# Designing a minibinder for the hydrogenase maturation peptidase HycI

Target sequence, HycI: MARGIPAPFGRDSVRGVRVCHGKEGVVTESGKREPRHTAENPGCGNPPTAEAILAAAEAGARGGNVVFCVGSVLRGDDAAGPLLARHLEEKPVEGWTVVDGGQTPENDLGYLRRLAPHRLLLVDAAAMGLDPGTVRRLRPQDVAVQSLITTHTLPITYLLEELAQMCNEVVFLGIQPLSTAFFDPVSDSVRKAVEGIYRDIAAGGNFEMYPYVNM

Starting binder sequence: PSLRAKLIRELEEALAESTDPKERAALKKVISELKKIGPSVENIMDLIRTFNDEQLKVFGLAMMSLAEKGVDTEDARQAWDAVEENAMDLLEAQ

This is the structural model for those sequences.
């Protein structure tokens, strides 16, 4: 399996957070202020500022359910997390907030701590030695033997420890990639896995049908 | 030098080493397009949105080379965000 390449170019946490709360309407995220792609209109008079929109989204998401997506759109099946985030942005699920952590998910910990989620679903591609598209639940001890991002197992276990302190329930679903090479396509099996996870979120978020990875 | 100038230099170095015809064609096209635009990052971002898979690949590799050489400017961050945005758009078009 190819090793993960660190994210190029530093990112501020504000720039790295992509949030869509599942209500009436969809907030489109971009890397910069987007003038006309804001939330569905609720019938108000004056349009809110970008800061007011973000504060309202944060308040609506507190104590709820979060899907935290990790990965790179540039690295084949490592795009699984970002692809799931895009699906949730296009078709939100009530009660669920998507956070697209990209390749530097640690930068989103402050925001996630403010949300104080009841449940958090972490989704990332994980090399588990299984058939491509296979989805498994991963525990901190499982991650210690499976390198997910670089030549070391830094910081995924730290990430999971931090998430466990801020949420009542954390579930980590790893998706087995076929390839994570730069600019390789997303495989059909991983696309289907992402669609399946989306459907499980939409159906109420029961992930107990996914087995734990056996090591 | 501007981000545009740094990118042209990286891409010309890559072209000098390339032997693959598809890669060479993408490099030549991206270099040509970069030379036609003004140096602002907004112009670069607009250009990135027009790239096909091969053009985005060679451009992205040039950006990564600049990052390895220590380039970490706001313009580079904005251009990289545009690379990722177009990559997702191309992925969805599949």
């Amino acid at each position: 399996m190819a090793r993960g390449i660190p994210a190029p170019f530093g990112r501020d946490s504000v720039r790295g957070v992509r949030v869509c709360h599942g209500k009436e309407g969809v907030v489109t995220e971009s890397g910069k202020r987007e003038p006309r792609h804001t939330a569905e209109n609720p019938g108000c008079g004056n349009p809110p500022t970008a800061e007011a929109i973000l504060a309202a989204a944060e308040a609506g998401a507190r104590g709820g359910n979060v899907v935290f997506c990790v990965g790179s759109v540039l690295r084949g099946d490592d795009a699984a997390g970002p692809l799931l985030a895009r699906h949730l942005e296009e078709k939100p699920v009530e009660g669920w907030t998507v956070v697209d952590g990209g390749q530097t998910p640690e930068n989103d910990l402050g925001y996630l701590r403010r949300l104080a989620p009841h449940r958090l679903l972490l989704v990332d591609a994980a090399a588990m030695g299984l058939d491509p598209g296979t989805v498994r639940r991963l525990r901190p001890q499982d991650v210690a033997v499976q390198s997910l991002i670089t030549t070391h197992t830094l910081p995924i276990t730290y990430l999971l420890e931090e998430l466990a302190q801020m949420c009542n329930e954390v579930v980590f679903l790893g998706i087995q990639p076929l390839s994570t090479a730069f600019f390789d396509p997303v495989s059909d099996s991983v696309r289907k896995a992402v669609e399946g996870i989306y459907r499980d979120i939409a159906a109420g978020g029961n992930f107990e049908m996914y087995p734990y990875v056996n090591m | 030098p501007s981000l545009r100038a740094k990118l042209i230099r990286e891409l010309e170095e890559a072209l000098a080493e390339s032997t693959d015809p598809k890669e060479r064609a993408a490099l030549k096209k991206v270099i040509s397009e970069l030379k036609k635009i003004g140096p602002s990052v907004e112009n670069i971002m607009d250009l990135i949105r027009t790239f096909n898979d091969e053009q985005l690949k060679v451009f992205g590799l040039a950006m990564m080379s600049l990052a390895e050489k220590g380039v970490d400017t706001e313009d580079a961050r904005q251009a990289w965000d545009a690379v990722e945005e177009n990559a997702m758009d191309l992925l969805e078009a599949q």

All structures and binding changes described here are computed predictions, and none has been measured.

## Helix 5 and the target surface around V73

The first variant carries R77T and M88W. In comparison to the starting design, it shows a predicted loss of affinity. Binder M88 lies against target V73, P82, L83 and R86, and tryptophan keeps the same neighbours, but binder D89 loses its salt bridge to R86, and binder V83 and E92 lose packing contacts. The large, rigid ring may shift this part of the helix. The shorter T77 also only grazes target G10, where R77 rests, so either change could be responsible. The starting sequence remains the working design.

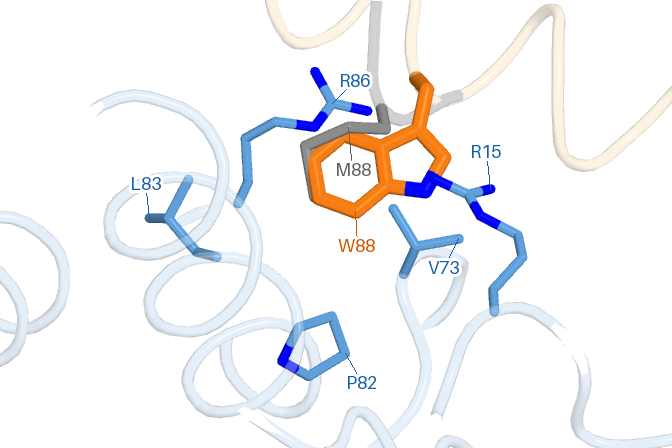
The M88W change beside target V73, P82, L83 and R86, with the old side chain in gray, the new one in orange and target residues in blue. Here and below, any dashes link polar atoms that lie close in one sampled model; the text follows the consensus of the predictions, so the two can differ.

The variant with A87R and D89N is predicted to bind far more tightly than the working design. Alanine 87 scarcely reaches the target. Arginine lays its long side chain along target V73, L74 and F183 and forms hydrogen bonds to the backbone of V73, F183 and D184. Backbone carbonyls make good partners for its guanidinium group, so it needs no acidic side chain opposite. Binder N89 replaces a salt bridge to target R86 with a hydrogen bond, and binder V83 loses touch with target L74. The arginine network is the likelier source of the gain, although the changes are not separated. Both enter the working design.

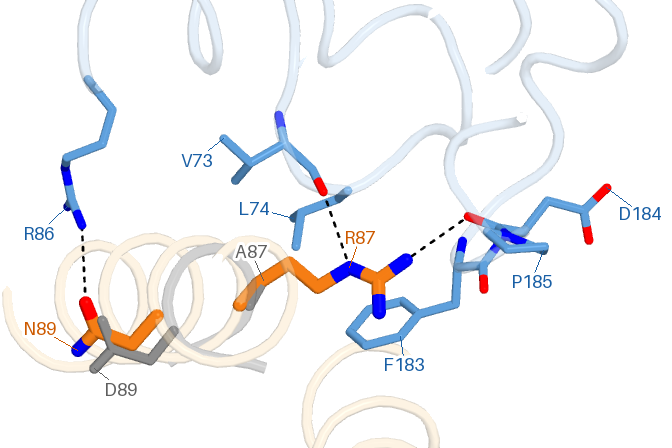
A87R and D89N with target V73, L74, R86, F183 and D184.

E84L and R87A together send predicted binding sharply down. Binder L84 keeps the contact with target V73 and adds L74, while A87 retains only V73 and gives up the backbone hydrogen bonds. The salt bridge from binder D81 to target R15 also disappears. Because N89 is still present, the result supports a major role for R87, though E84L may share the blame. Neither change is kept.

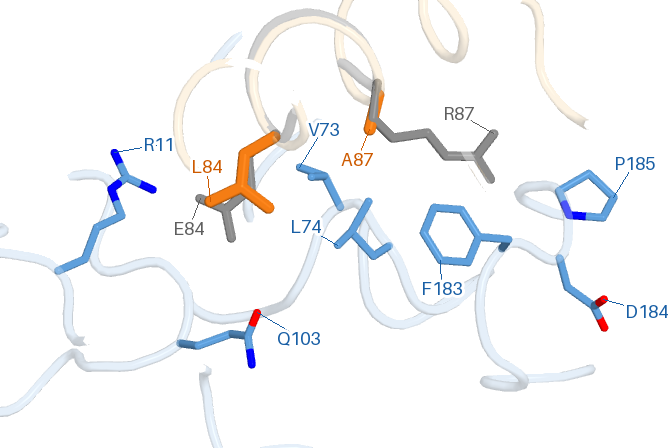
R87A and E84L near target R11, V73, L74, F183 and D184.

## Helices 4 and 5 at the hydrophobic patches

With K57I and M88D, computed affinity worsens greatly. The variant has no reliable bound model, so only the old contacts can guide an explanation. Binder K57 lies against target F182 and F183, and M88 covers the largely nonpolar patch at target V73, P82 and L83. Burying a short, charged aspartate there would probably be costly, and the branched isoleucine may fit poorly too. The working design stands.

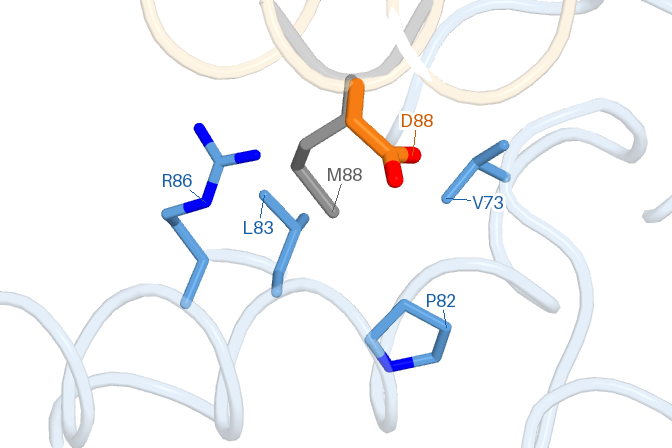
M88D laid onto the earlier design's pose, with target V73, P82, L83 and R86.

In silico, the variant combining G60V and M88L improves on the working design's affinity. Glycine 60 has no side chain and only brushes target F182, whereas valine meets L74, F182 and F183, plausibly filling a hydrophobic gap. Leucine 88 keeps methionine's partners with a less flexible side chain. Elsewhere, binder E84 gains a salt bridge to target R11, binder L91 reaches target V73, and binder M64 leaves target F182. The gain cannot be divided between the two changes, and both are carried forward.

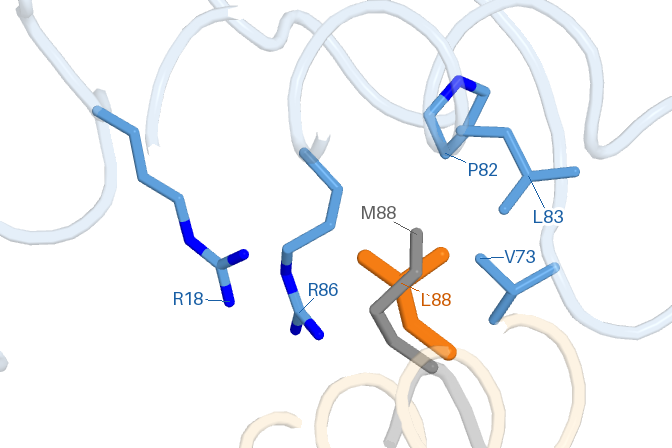
M88L among target V73, P82, L83 and R86.

Following L56F and M64R, predicted affinity decreases from that of the new working design. Phenylalanine 56 contacts target F183 just as leucine does, and position 64 moves from target I5 to F182. These contacts do not clearly explain the loss. An awkward ring at 56 or a charge beside a nonpolar surface could contribute. The pair is discarded.

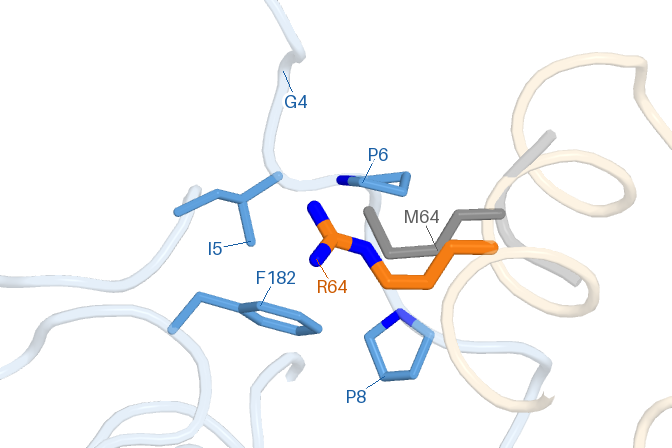
M64R with target I5, P8 and F182.

The binder carrying V60Q and V83T shows a large predicted loss of affinity and cannot be placed on the target with confidence. In the working design, V83 makes no lasting target contact, while V60 sits among target L74, F182 and F183. Glutamine is therefore the stronger suspect, since it brings a longer, polar side chain into a hydrophobic site. Both valines stay.

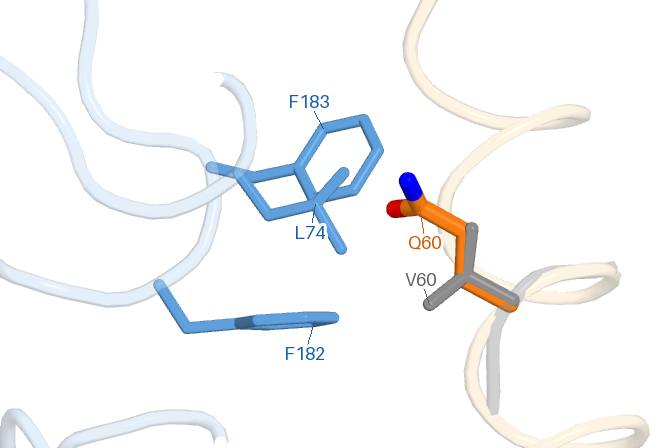
V60Q superimposed on the earlier design's pose, beside target L74, F182 and F183.

The D53N and V83A variant is expected to bind about as tightly as the working design. Residue 53 only skims target F183 as either aspartate or asparagine, and residue 83 has no persistent partner before or after. Both positions appear peripheral enough to tolerate these modest changes, which are not adopted.

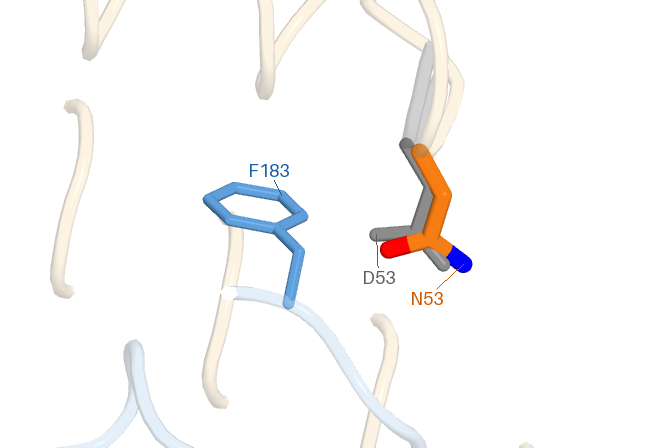
D53N next to target F183.

D53V with L56W takes modelled binding far down. Valine 53 has no stable contact with the target. Tryptophan 56 keeps target F183 and reaches L74, but binder V60 loses both L74 and F182, and binder K57 also loses F182. The bulky ring seems to win its new contact by displacing well-placed neighbours, which shows why a change must be judged across the whole patch. The working design is unchanged.

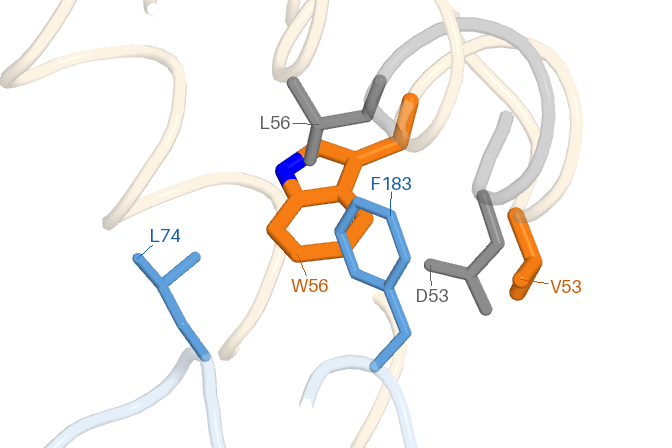
L56W and D53V with target L74 and F183.

For L56M and E84D, predicted affinity worsens. Methionine 56 still rests on target F183. Aspartate 84 keeps the salt bridge to target R11 and adds one to R18 but, being a carbon shorter than glutamate, no longer lies against V73. Binder R87 also loses its packing with target L74. The extra charge pair apparently does not make up for the lost nonpolar contact, and neither change is retained.

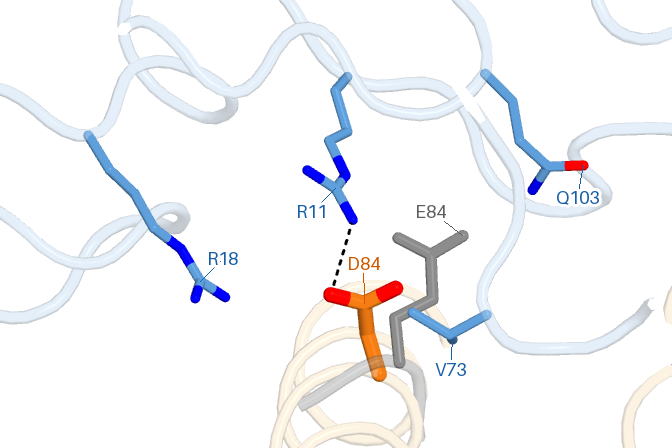
E84D among target R11, R18, V73 and Q103.

## The target's N-terminal loop and the wider interface

In silico, the M64A and E74Y variant has affinity on par with the working design. Trimming binder M64 reduces its packing on target I5 to a light touch on I5 and P8, suggesting that this contact contributes little. Binder position 74 has no regular target partner as either glutamate or tyrosine. The working design keeps M64 and E74.

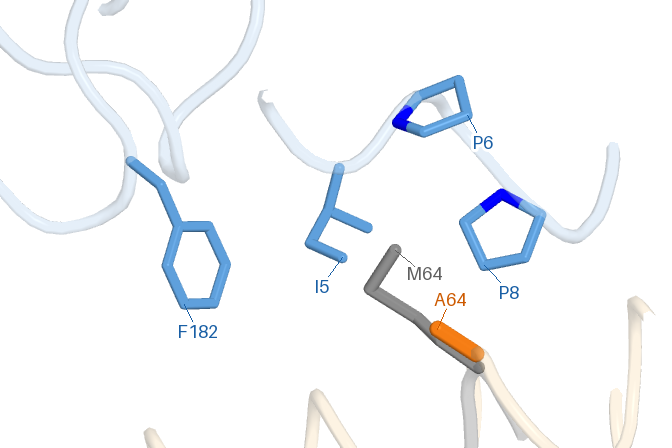
M64A near target I5, P6, P8 and F182.

After L61V and L91I, computed affinity is maintained. Valine 61 still meets target F182. Isoleucine 91 keeps target V73 and V186, adds L83, and preserves the backbone hydrogen bond to R191. Both sites seem to accept a similar aliphatic side chain, and the added contact brings no evident benefit. The changes are not taken up.

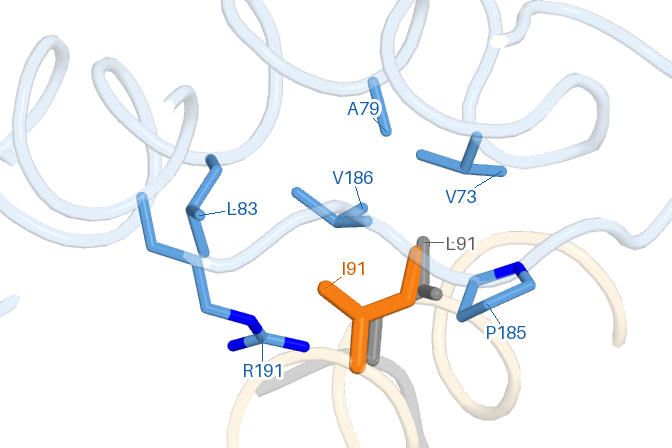
L91I with target V73, L83, V186 and R191.

Compared with the working design, the binder carrying A67W and L88F shows a predicted loss of affinity. The small A67 fits against target P8 and F9, whereas tryptophan contacts P6 and P8 and gives up F9. Phenylalanine 88 keeps leucine's partners, but binder E92 stops packing against target R86, as also happens with W88. This repetition suggests that aromatic rings fit poorly at 88, although neither is tested alone. The variant is set aside.

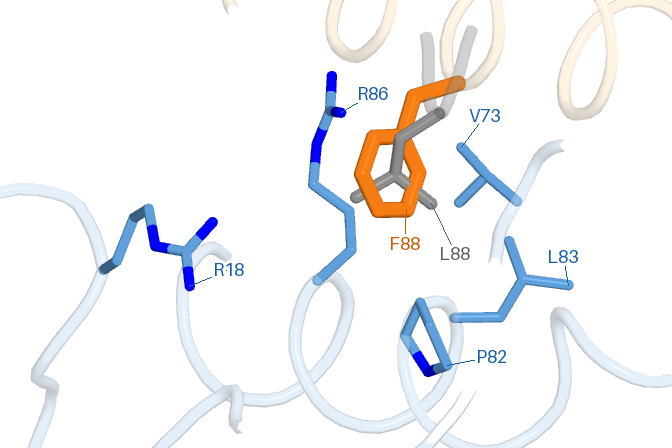
L88F beside target V73, P82, L83 and R86.

L56M paired with K57N brings predicted binding down. Lysine 57 spans target F182 and F183, probably using its long hydrocarbon stem, while the shorter asparagine reaches only F183. Methionine 56 keeps F183, but binder R87 again loses target L74. That loss occurs in both L56M variants, hinting that leucine helps organize the surrounding packing. L56 and K57 are retained.

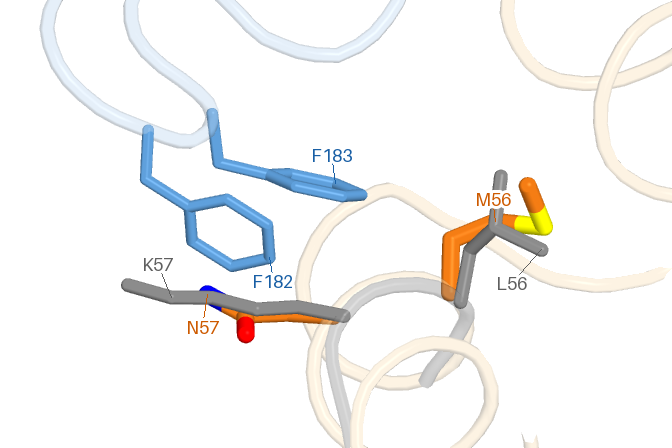
K57N and L56M against target F182 and F183.

With A76R and E84Q, expected affinity stays about the same. Arginine 76 makes only glancing contact with target F9, on which alanine rests, and binder W80 loses target P8. Glutamine 84 gives up the salt bridge to target R11 but keeps V73. Read alongside E84D, this suggests that reach matters more than charge at 84, though accompanying changes cloud both results. The working design stays as it is.

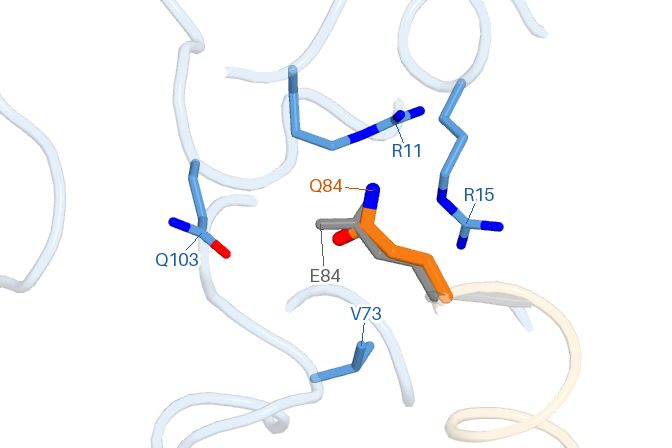
E84Q with target R11, R15, V73 and Q103.

## The complete interface

The best design carries G60V, A87R, M88L and D89N. It is predicted to bind far better than the starting design, and its interface is modelled with confidence.

Final binder sequence: PSLRAKLIRELEEALAESTDPKERAALKKVISELKKIGPSVENIMDLIRTFNDEQLKVFVLAMMSLAEKGVDTEDARQAWDAVEENRLNLLEAQ

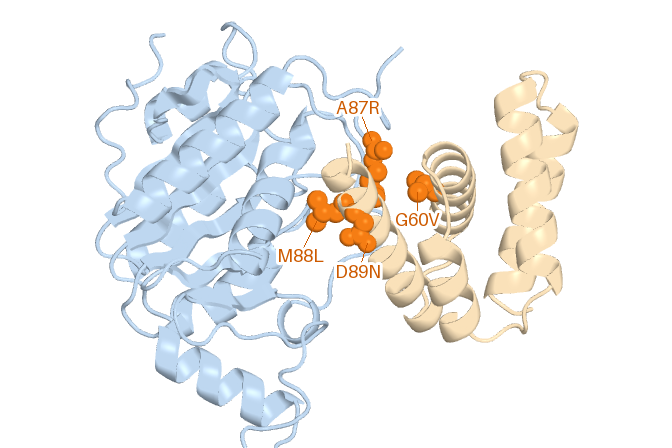
The final complex, with the target in pale blue, the binder in pale orange and side chains that differ from the start as orange spheres.

The predictions favor a binder that covers HycI's hydrophobic patches with moderately sized side chains and hydrogen-bonds to the adjacent backbone. On helix 5, this means arginine at 87 for the backbone of target V73, F183 and D184, leucine at 88, and leucine or isoleucine at 91. Glutamate or glutamine at 84 reaches target V73, and binder N89 and E92 engage target R86. On helix 4, L56, K57 and V60 together cover target L74, F182 and F183. Binder M63, A67 and W80 rest on the target loop around F9, although M63 and W80 are never varied.

Binder positions 53, 61, 64, 74, 76 and 83 each tolerate at least one substitution without predicted gain. Since the changes come in pairs, individual preferences remain inferences. With that caution, the predictions favor keeping R87 and L56, and avoiding aromatic or acidic residues at 88, a longer polar residue at 60, shorter side chains at 57 and a bulky ring at 67.